User: The target is an HxlR family DNA-binding transcriptional regulator from Actinomycetes.

Target sequence: MGEAHEPRSGCPINAAVEVFGDRWSLLVLRDIIFGGRRYFRELQAGSMEGIASNILADRLKRLVEFGLLTREDVRPGQRARYSLTEPAIQLVPVFAQLGSWGARHRPTSSELRAGAEVLEQGGPALWLELMDELRRSHLGSPPAASSS

Starting minibinder: SPEAARRHRDAMIRLADELQRFSDENAGALGDPRVQLVIEMMKTILRVGARLLAPEDAEAIRRFLRSLN

Co-folded model of the target and the binder:
Amino acid sequence: MGEAHEPRSGCPINAAVEVFGDRWSLLVLRDIIFGGRRYFRELQAGSMEGIASNILADRLKRLVEFGLLTREDVRPGQRARYSLTEPAIQLVPVFAQLGSWGARHRPTSSELRAGAEVLEQGGPALWLELMDELRRSHLGSPPAASSS
Amino acid sequence: SPEAARRHRDAMIRLADELQRFSDENAGALGDPRVQLVIEMMKTILRVGARLLAPEDAEAIRRFLRSLN
Repeated sequence: MGEAHEPRSGCPINAAVEVFGDRWSLLVLRDIIFGGRRYFRELQAGSMEGIASNILADRLKRLVEFGLLTREDVRPGQRARYSLTEPAIQLVPVFAQLGSWGARHRPTSSELRAGAEVLEQGGPALWLELMDELRRSHLGSPPAASSS
Repeated sequence: SPEAARRHRDAMIRLADELQRFSDENAGALGDPRVQLVIEMMKTILRVGARLLAPEDAEAIRRFLRSLN
């Protein structure tokens, strides 16, 4: 997979589907964005859906190739940290709406619905604050009020 | 009112402290990944957006915490 892929059409929805329209890519991103997991072992051990290690490795590689993640360059045997990119951070509103849709139309647990409900009710202002926090922790950008 | 807004913010801080305690209790390999995800998400929401939450959202978080007992 040298080039990530060529889109099958010019449709923006198809373009998104070709990046994360499998059963795992969005869940990996969910666990990084909302779960704070940034290492392979954490992502595997914390997977509610039970992702196998070979699938996790493949999905992380694809997400890096698509420009949604960067992987720390480390020596062999050391843990590489994954970081979100700006395109991935902009998925926060998408996850809010996807979770809201899932909570309305599919069987879900009350524990997991609580997070989705708070995120949806917080709306665009909350989503912007979450994105700014992710920019600070993943892109190294200081917050607007961080000057000394 | 300014007094109601301050009470709301204080309530959110106390809720974040309680959430941190549950996070500590559920940390590590013995924790439930479902609980861990929601706790971490709510911790972040309270840290960066508490002032944006309505009283109803605070109650939803409290109901979640009670369901863990």

Advisor: All structures and outcomes here are computed, not measured experimentally.

User: The first trial makes binder substitutions L15F and L37N. Leu15 has no steady target contact; Leu37 rests against target Arg30, Phe34 and Met48. Is the binder likely to get stickier?

Advisor: Yes, it is predicted to be far stickier, and becomes the incumbent. The pose shifts: Phe15 meets target Ala114, Gly115 and Val118, while Asn37 hydrogen-bonds to target Asp31 and the Gly46 backbone. Added contact along the binder's first helix and a polar anchor on its second may both contribute.

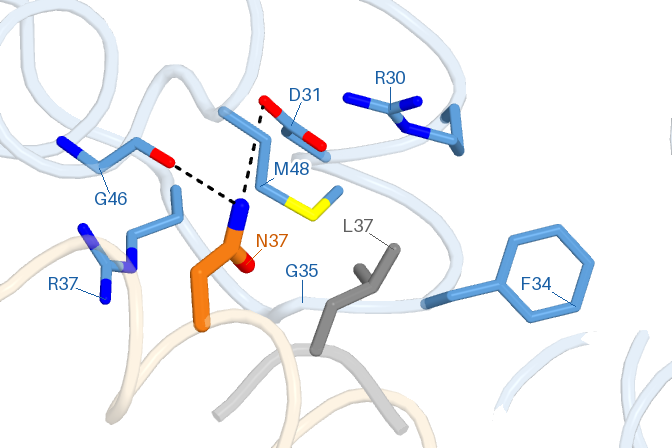
L37N (old side chain gray, new orange) is shown with target residues in blue, including Asp31 and Gly46. The close-ups each come from a single predicted structure, whose polar contacts are dashed; the text counts only contacts that most of the models share.

User: Binder Arg7 hydrogen-bonds to target Gln121, His8 touches Gln121 and Gly122, and Gly49 grazes Leu126. With R7Y, H8F and G49I, should we expect improvement?

Advisor: No, expect a decline. Phe8 and Ile49 reach target Val118, but binder Met12 and Ile45 lose it, and Tyr7 drops the hydrogen bond. The added bulk may displace useful contacts.

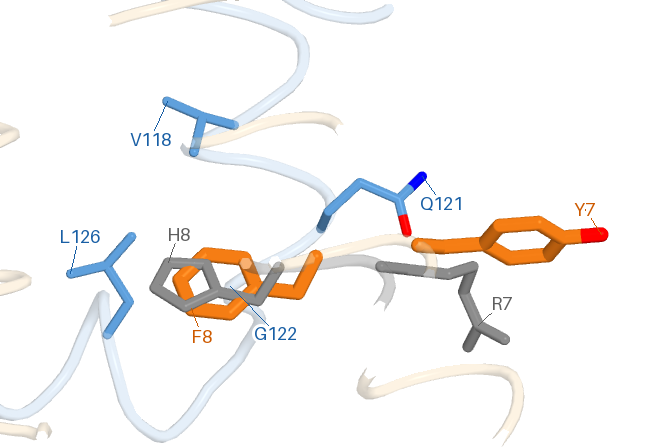
H8F and R7Y are shown with target Val118, Gln121 and Gly122.

User: Binder Met42 touches target Glu111, Leu52 covers Gly122, Ala125 and Leu126, and Glu56 has no steady partner. Predict the consequence of M42A, L52F and E56D for engagement.

Advisor: No real change is predicted. Ala42 and Asp56 make no lasting contact, while Phe52 keeps target Ala125 and Leu126 covered. Met42 seems dispensable, and phenylalanine a workable stand-in for leucine.

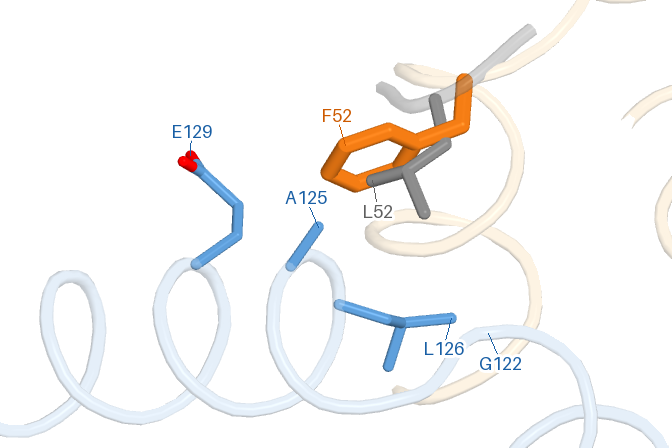
L52F is shown with target Ala125, Leu126 and Glu129.

User: Do Q36R, M42F and I45L weaken or strengthen the association? Binder Gln36 grazes target Arg37, Met42 touches Glu111, and Ile45 nestles against Phe34, Val118 and Leu119.

Advisor: They weaken the modelled association. Arg36 still only grazes its neighbour, Phe42 adds target Leu112, and Leu45 trades Val118 for Gly115. Contacts also lapse at binder Glu40 and Leu52, suggesting that the second helix seats less well.

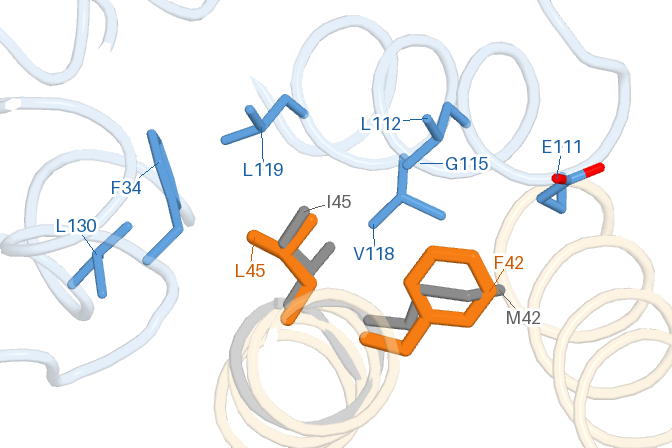
I45L and M42F are shown with target Phe34, Leu112 and Val118.

User: Binder Phe15 lies over target Ala114, Gly115 and Val118, Glu18 hydrogen-bonds to Ser110, and Leu52 covers Gly122, Ala125 and Leu126. If built, would a variant with F15R, E18Y and L52V beat the incumbent?

Advisor: Probably not; it is predicted to fall far short. Arg15 bonds to the target's Glu111 backbone but brings charge onto a nonpolar patch. Tyr18 loses the hydrogen bond, and Val52 reaches only target Ala125. Each could be costly.

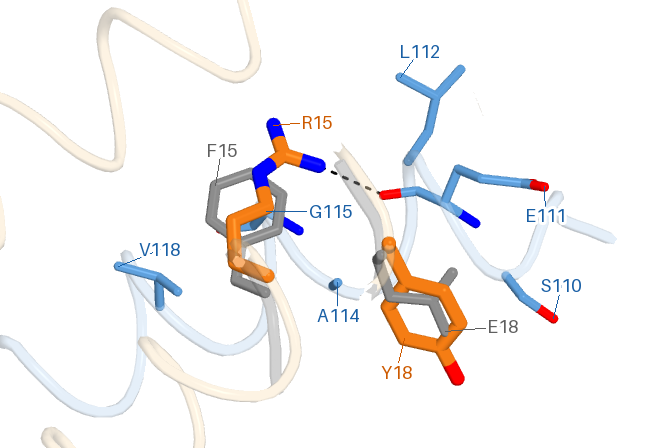
F15R and E18Y are shown with target Ser110, Ala114 and Val118.

User: Binder Val38 touches target Met48, and Glu40 touches Gly35. V38H with E40S: good idea or bad for binding?

Advisor: Neither, really; predicted binding holds steady. His38 hydrogen-bonds to target Glu111 and Ser40 to target Arg37, which loses its bond to the binder's Pro33 backbone. Gains and losses may cancel.

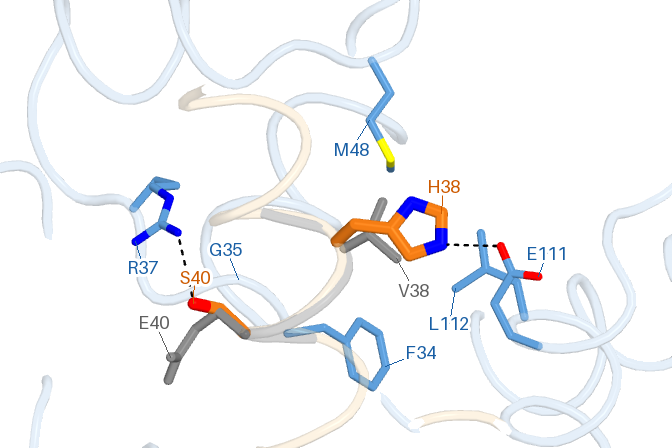
V38H and E40S are shown with target Arg37, Met48 and Glu111.

User: Are D10E, N37Q and T44R likely to make the binder stickier? Its Asp10 has no steady contact, Asn37 bonds to target Asp31 and Gly46, and Thr44 to the target's Phe34 backbone.

Advisor: No, predicted binding is about unchanged. Glu10 stays unengaged and Arg44 loses the backbone bond, but Gln37 hydrogen-bonds to target Asp31 and Arg37. Either amide seems to suit this charged pair, being able to donate and accept hydrogen bonds.

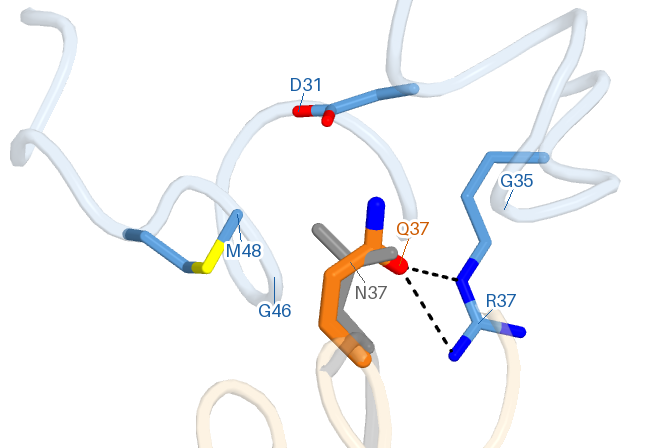
N37Q is shown with target Asp31, Arg37 and Gly46.

User: Binder Thr44 bonds to target Phe34, Ile45 touches Phe34, Val118 and Leu119, and Ala60 has no steady partner. Should we expect T44R, I45L and A60I to improve things?

Advisor: No, expect no meaningful change. Arg44 keeps the backbone bond, Leu45 retains target Val118 and Leu119, and Ile60 stays unengaged. The essential chemistry appears preserved.

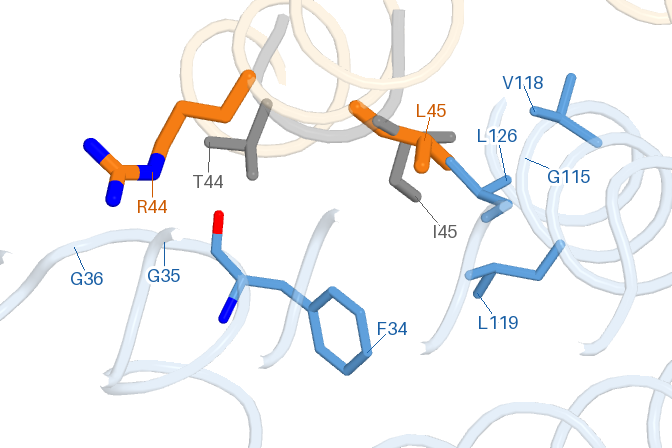
I45L and T44R are shown with target Phe34, Val118 and Leu119.

User: Predict how E18S, R34L and N37T affect engagement. Binder Glu18 bonds to target Ser110, Arg34 lies along the Gly46 to Met48 loop, and Asn37 bonds to Asp31 and Gly46.

Advisor: Weaker engagement is expected. Thr37 hydrogen-bonds to target Arg37 and Gly46 but misses Asp31, Ser18 loses Ser110, and Leu34 loses Met48. These side chains may lack the necessary reach.

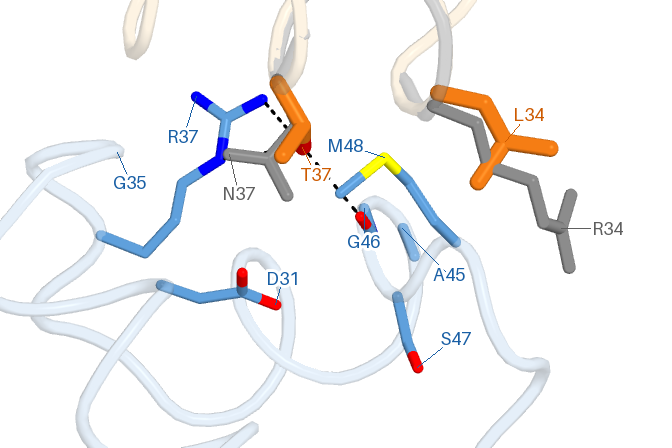
N37T and R34L are shown with target Asp31, Gly46 and Met48.

User: Binder Arg34 lines that same loop, Arg51 forms salt bridges with target Glu129 and Glu133, and Leu52 covers the Ala125 and Leu126 patch. Do R34N, R51E and L52Q weaken or strengthen association?

Advisor: They are predicted to weaken it. Asn34 only skims the loop, Glu51 faces target Glu129, and polar Gln52 sits on the nonpolar patch. Exchanging salt bridges for repulsion is a plausible contributor.

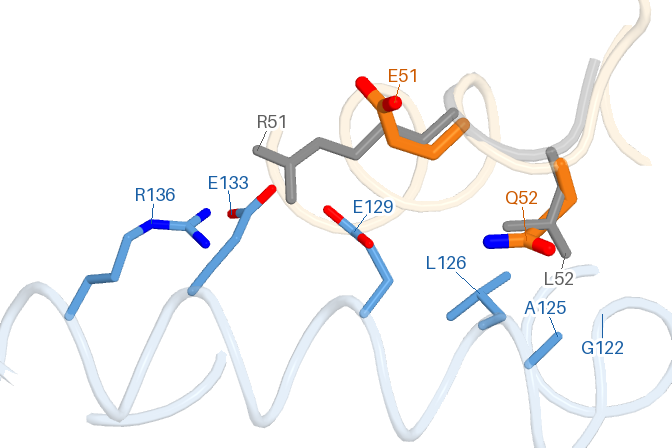
L52Q and R51E are shown with target Leu126, Glu129 and Glu133.

User: Binder His8 touches target Gln121 and Gly122, and Thr44 bonds to Phe34. Would H8N with T44R beat the incumbent?

Advisor: Probably not; they are computed to be about even. Arg44 keeps the backbone bond, Asn8 makes only glancing contact, and binder Arg7 loses target Gln121. This end of the first helix seems to tolerate some loosening.

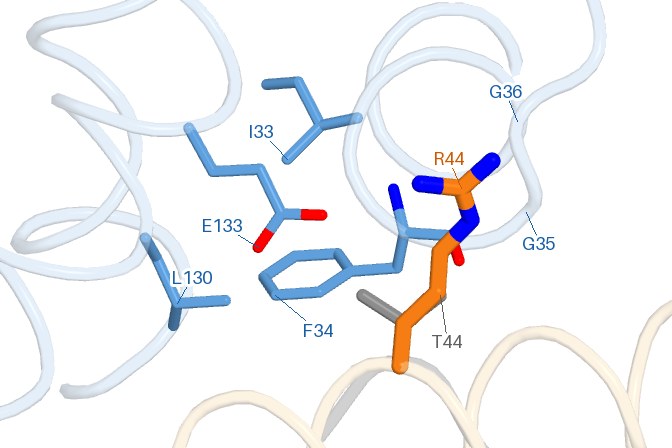
T44R is shown with target Phe34 and Gly35.

User: A11I, M41F and L52E: good idea or bad? Binder Ala11 touches target Glu117, Val118 and Gln121; Met41 touches Arg30, Phe34 and Met48; Leu52 covers the Ala125 and Leu126 patch.

Advisor: Bad idea; predicted binding drops sharply. Ile11 loses target Glu117, Phe41 loses Met48, and Glu52 gives up its packing and sits near target Glu129. Repulsion and poorer fit probably combine.

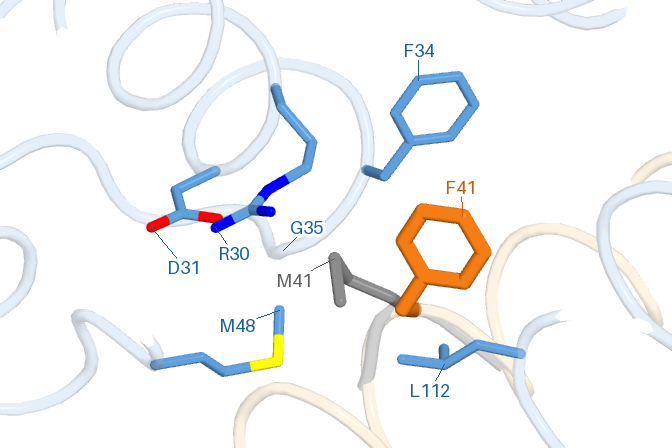
M41F is shown with target Arg30, Phe34 and Met48.

User: Binder Phe15 covers the target's Gly115 patch, Asn37 bonds to Asp31 and Gly46, and Met41 touches Arg30, Phe34 and Met48. Are F15L, N37L and M41Q likely to make it stickier?

Advisor: No, it is predicted to be far less sticky. The pose shifts, Leu15 disengages, Leu37 replaces hydrogen bonds with packing, and Gln41 touches target Phe34 and Gly115. Reversing the first trial's substitutions probably undoes their benefit, though Gln41 may share the blame.

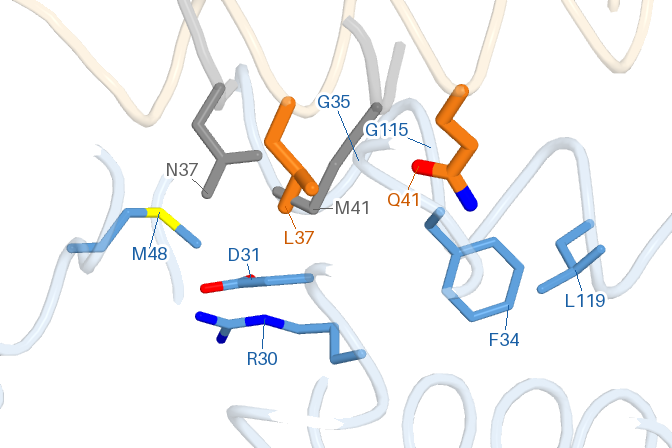
N37L and M41Q are shown with target Asp31, Phe34 and Met48.

User: Binder His8 touches target Gln121 and Gly122, Glu40 touches Gly35, and Met42 touches Glu111. With H8Y, E40Q and M42A, should we expect improvement?

Advisor: Yes, improvement is expected, and this becomes the incumbent. Tyr8 and Gln40 keep the same partners, Ala42 loses contact, and binder Asn37 gains a hydrogen bond to target Arg37. That bond may help, but the contacts do not reveal which substitution matters.

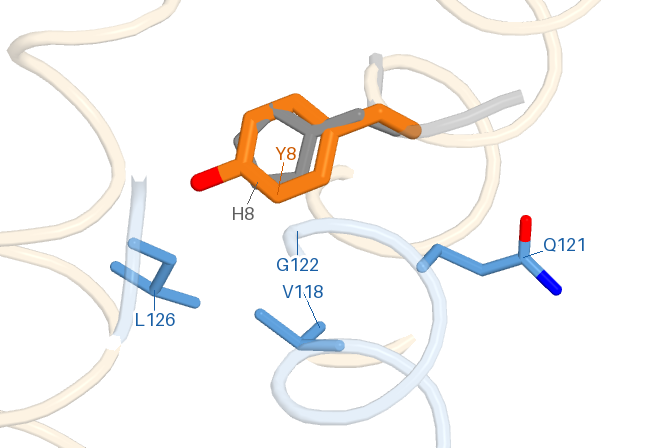
H8Y is shown with target Gln121 and Gly122.

User: Predict the consequence of Y8H, F15L and N37F. Binder Tyr8 touches target Gln121 and Gly122, Phe15 covers the Gly115 patch, and Asn37 bonds to Asp31, Arg37 and Gly46.

Advisor: Engagement is predicted to weaken. His8 and Leu15 keep the same partners, while Phe37 presses against target Asp31 and Arg37 without hydrogen bonds. Covering those charges with a nonpolar ring is probably unfavorable.

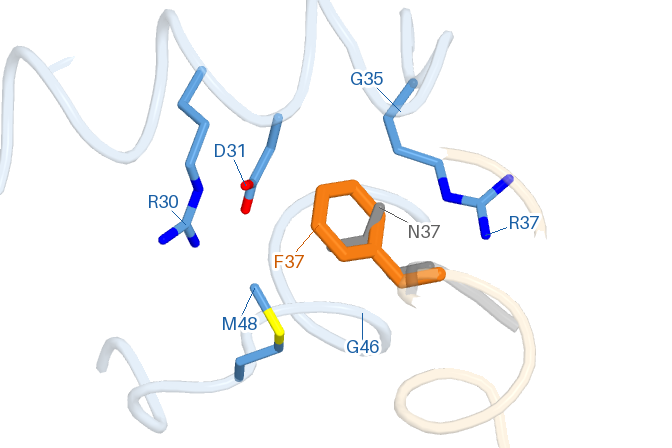
N37F is shown with target Asp31, Arg37 and Met48.

User: Starting from those same incumbent contacts, would a variant with Y8F, F15L and N37Q bind better?

Advisor: Probably not; the two are predicted to be about even. Phe8 adds target Val118, Leu15 holds its patch, and Gln37 bonds to target Asp31 and Arg37. Leucine thus seems adequate at binder position 15 when position 37 has an amide.

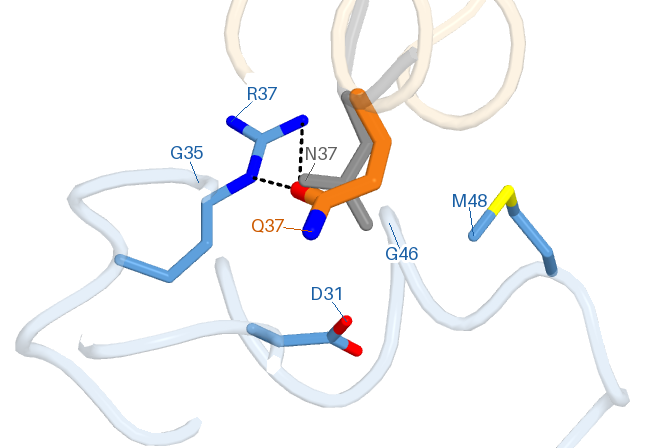
N37Q is shown with target Asp31, Arg37 and Met48.

User: Which design is best overall?

Advisor: The incumbent, carrying H8Y, L15F, L37N, E40Q and M42A, which is predicted to bind far better than the start.

Final sequence: SPEAARRYRDAMIRFADELQRFSDENAGALGDPRVQNVIQMAKTILRVGARLLAPEDAEAIRRFLRSLN

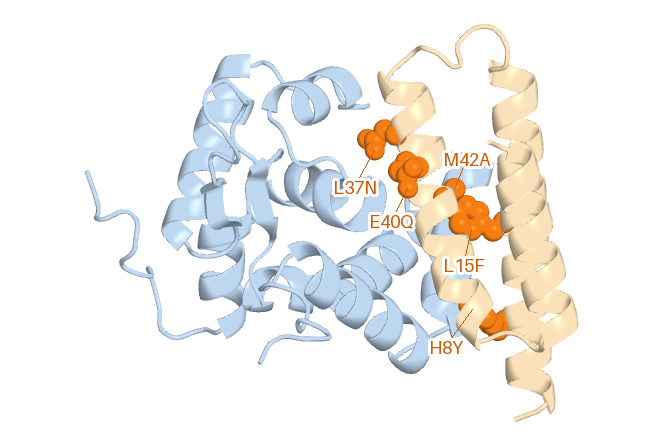
The final complex shows the target in pale blue, the binder in pale orange and side chains differing from the start as orange spheres.

User: What does this target want from a binder?

Advisor: Substitutions come in groups here, so individual preferences are inferred. The predictions favor asparagine or glutamine at binder position 37, hydrogen-bonding to target Asp31 and Arg37. They favor nonpolar side chains at 15, against target Ala114, Gly115 and Val118, and at 41 and 45, around target Phe34, where methionine and isoleucine serve. Binder position 52 suits leucine or phenylalanine over target Ala125 and Leu126, and 51 suits arginine facing target Glu129 and Glu133.

Binder positions 8, 38, 40 and 44 appear more forgiving, and alanine suffices at 42. The predictions argue against losing the bond to target Asp31, and against giving the binder arginine at 15, phenylalanine or glutamine at 41, an acid at 51, or a small, polar or acidic residue at 52.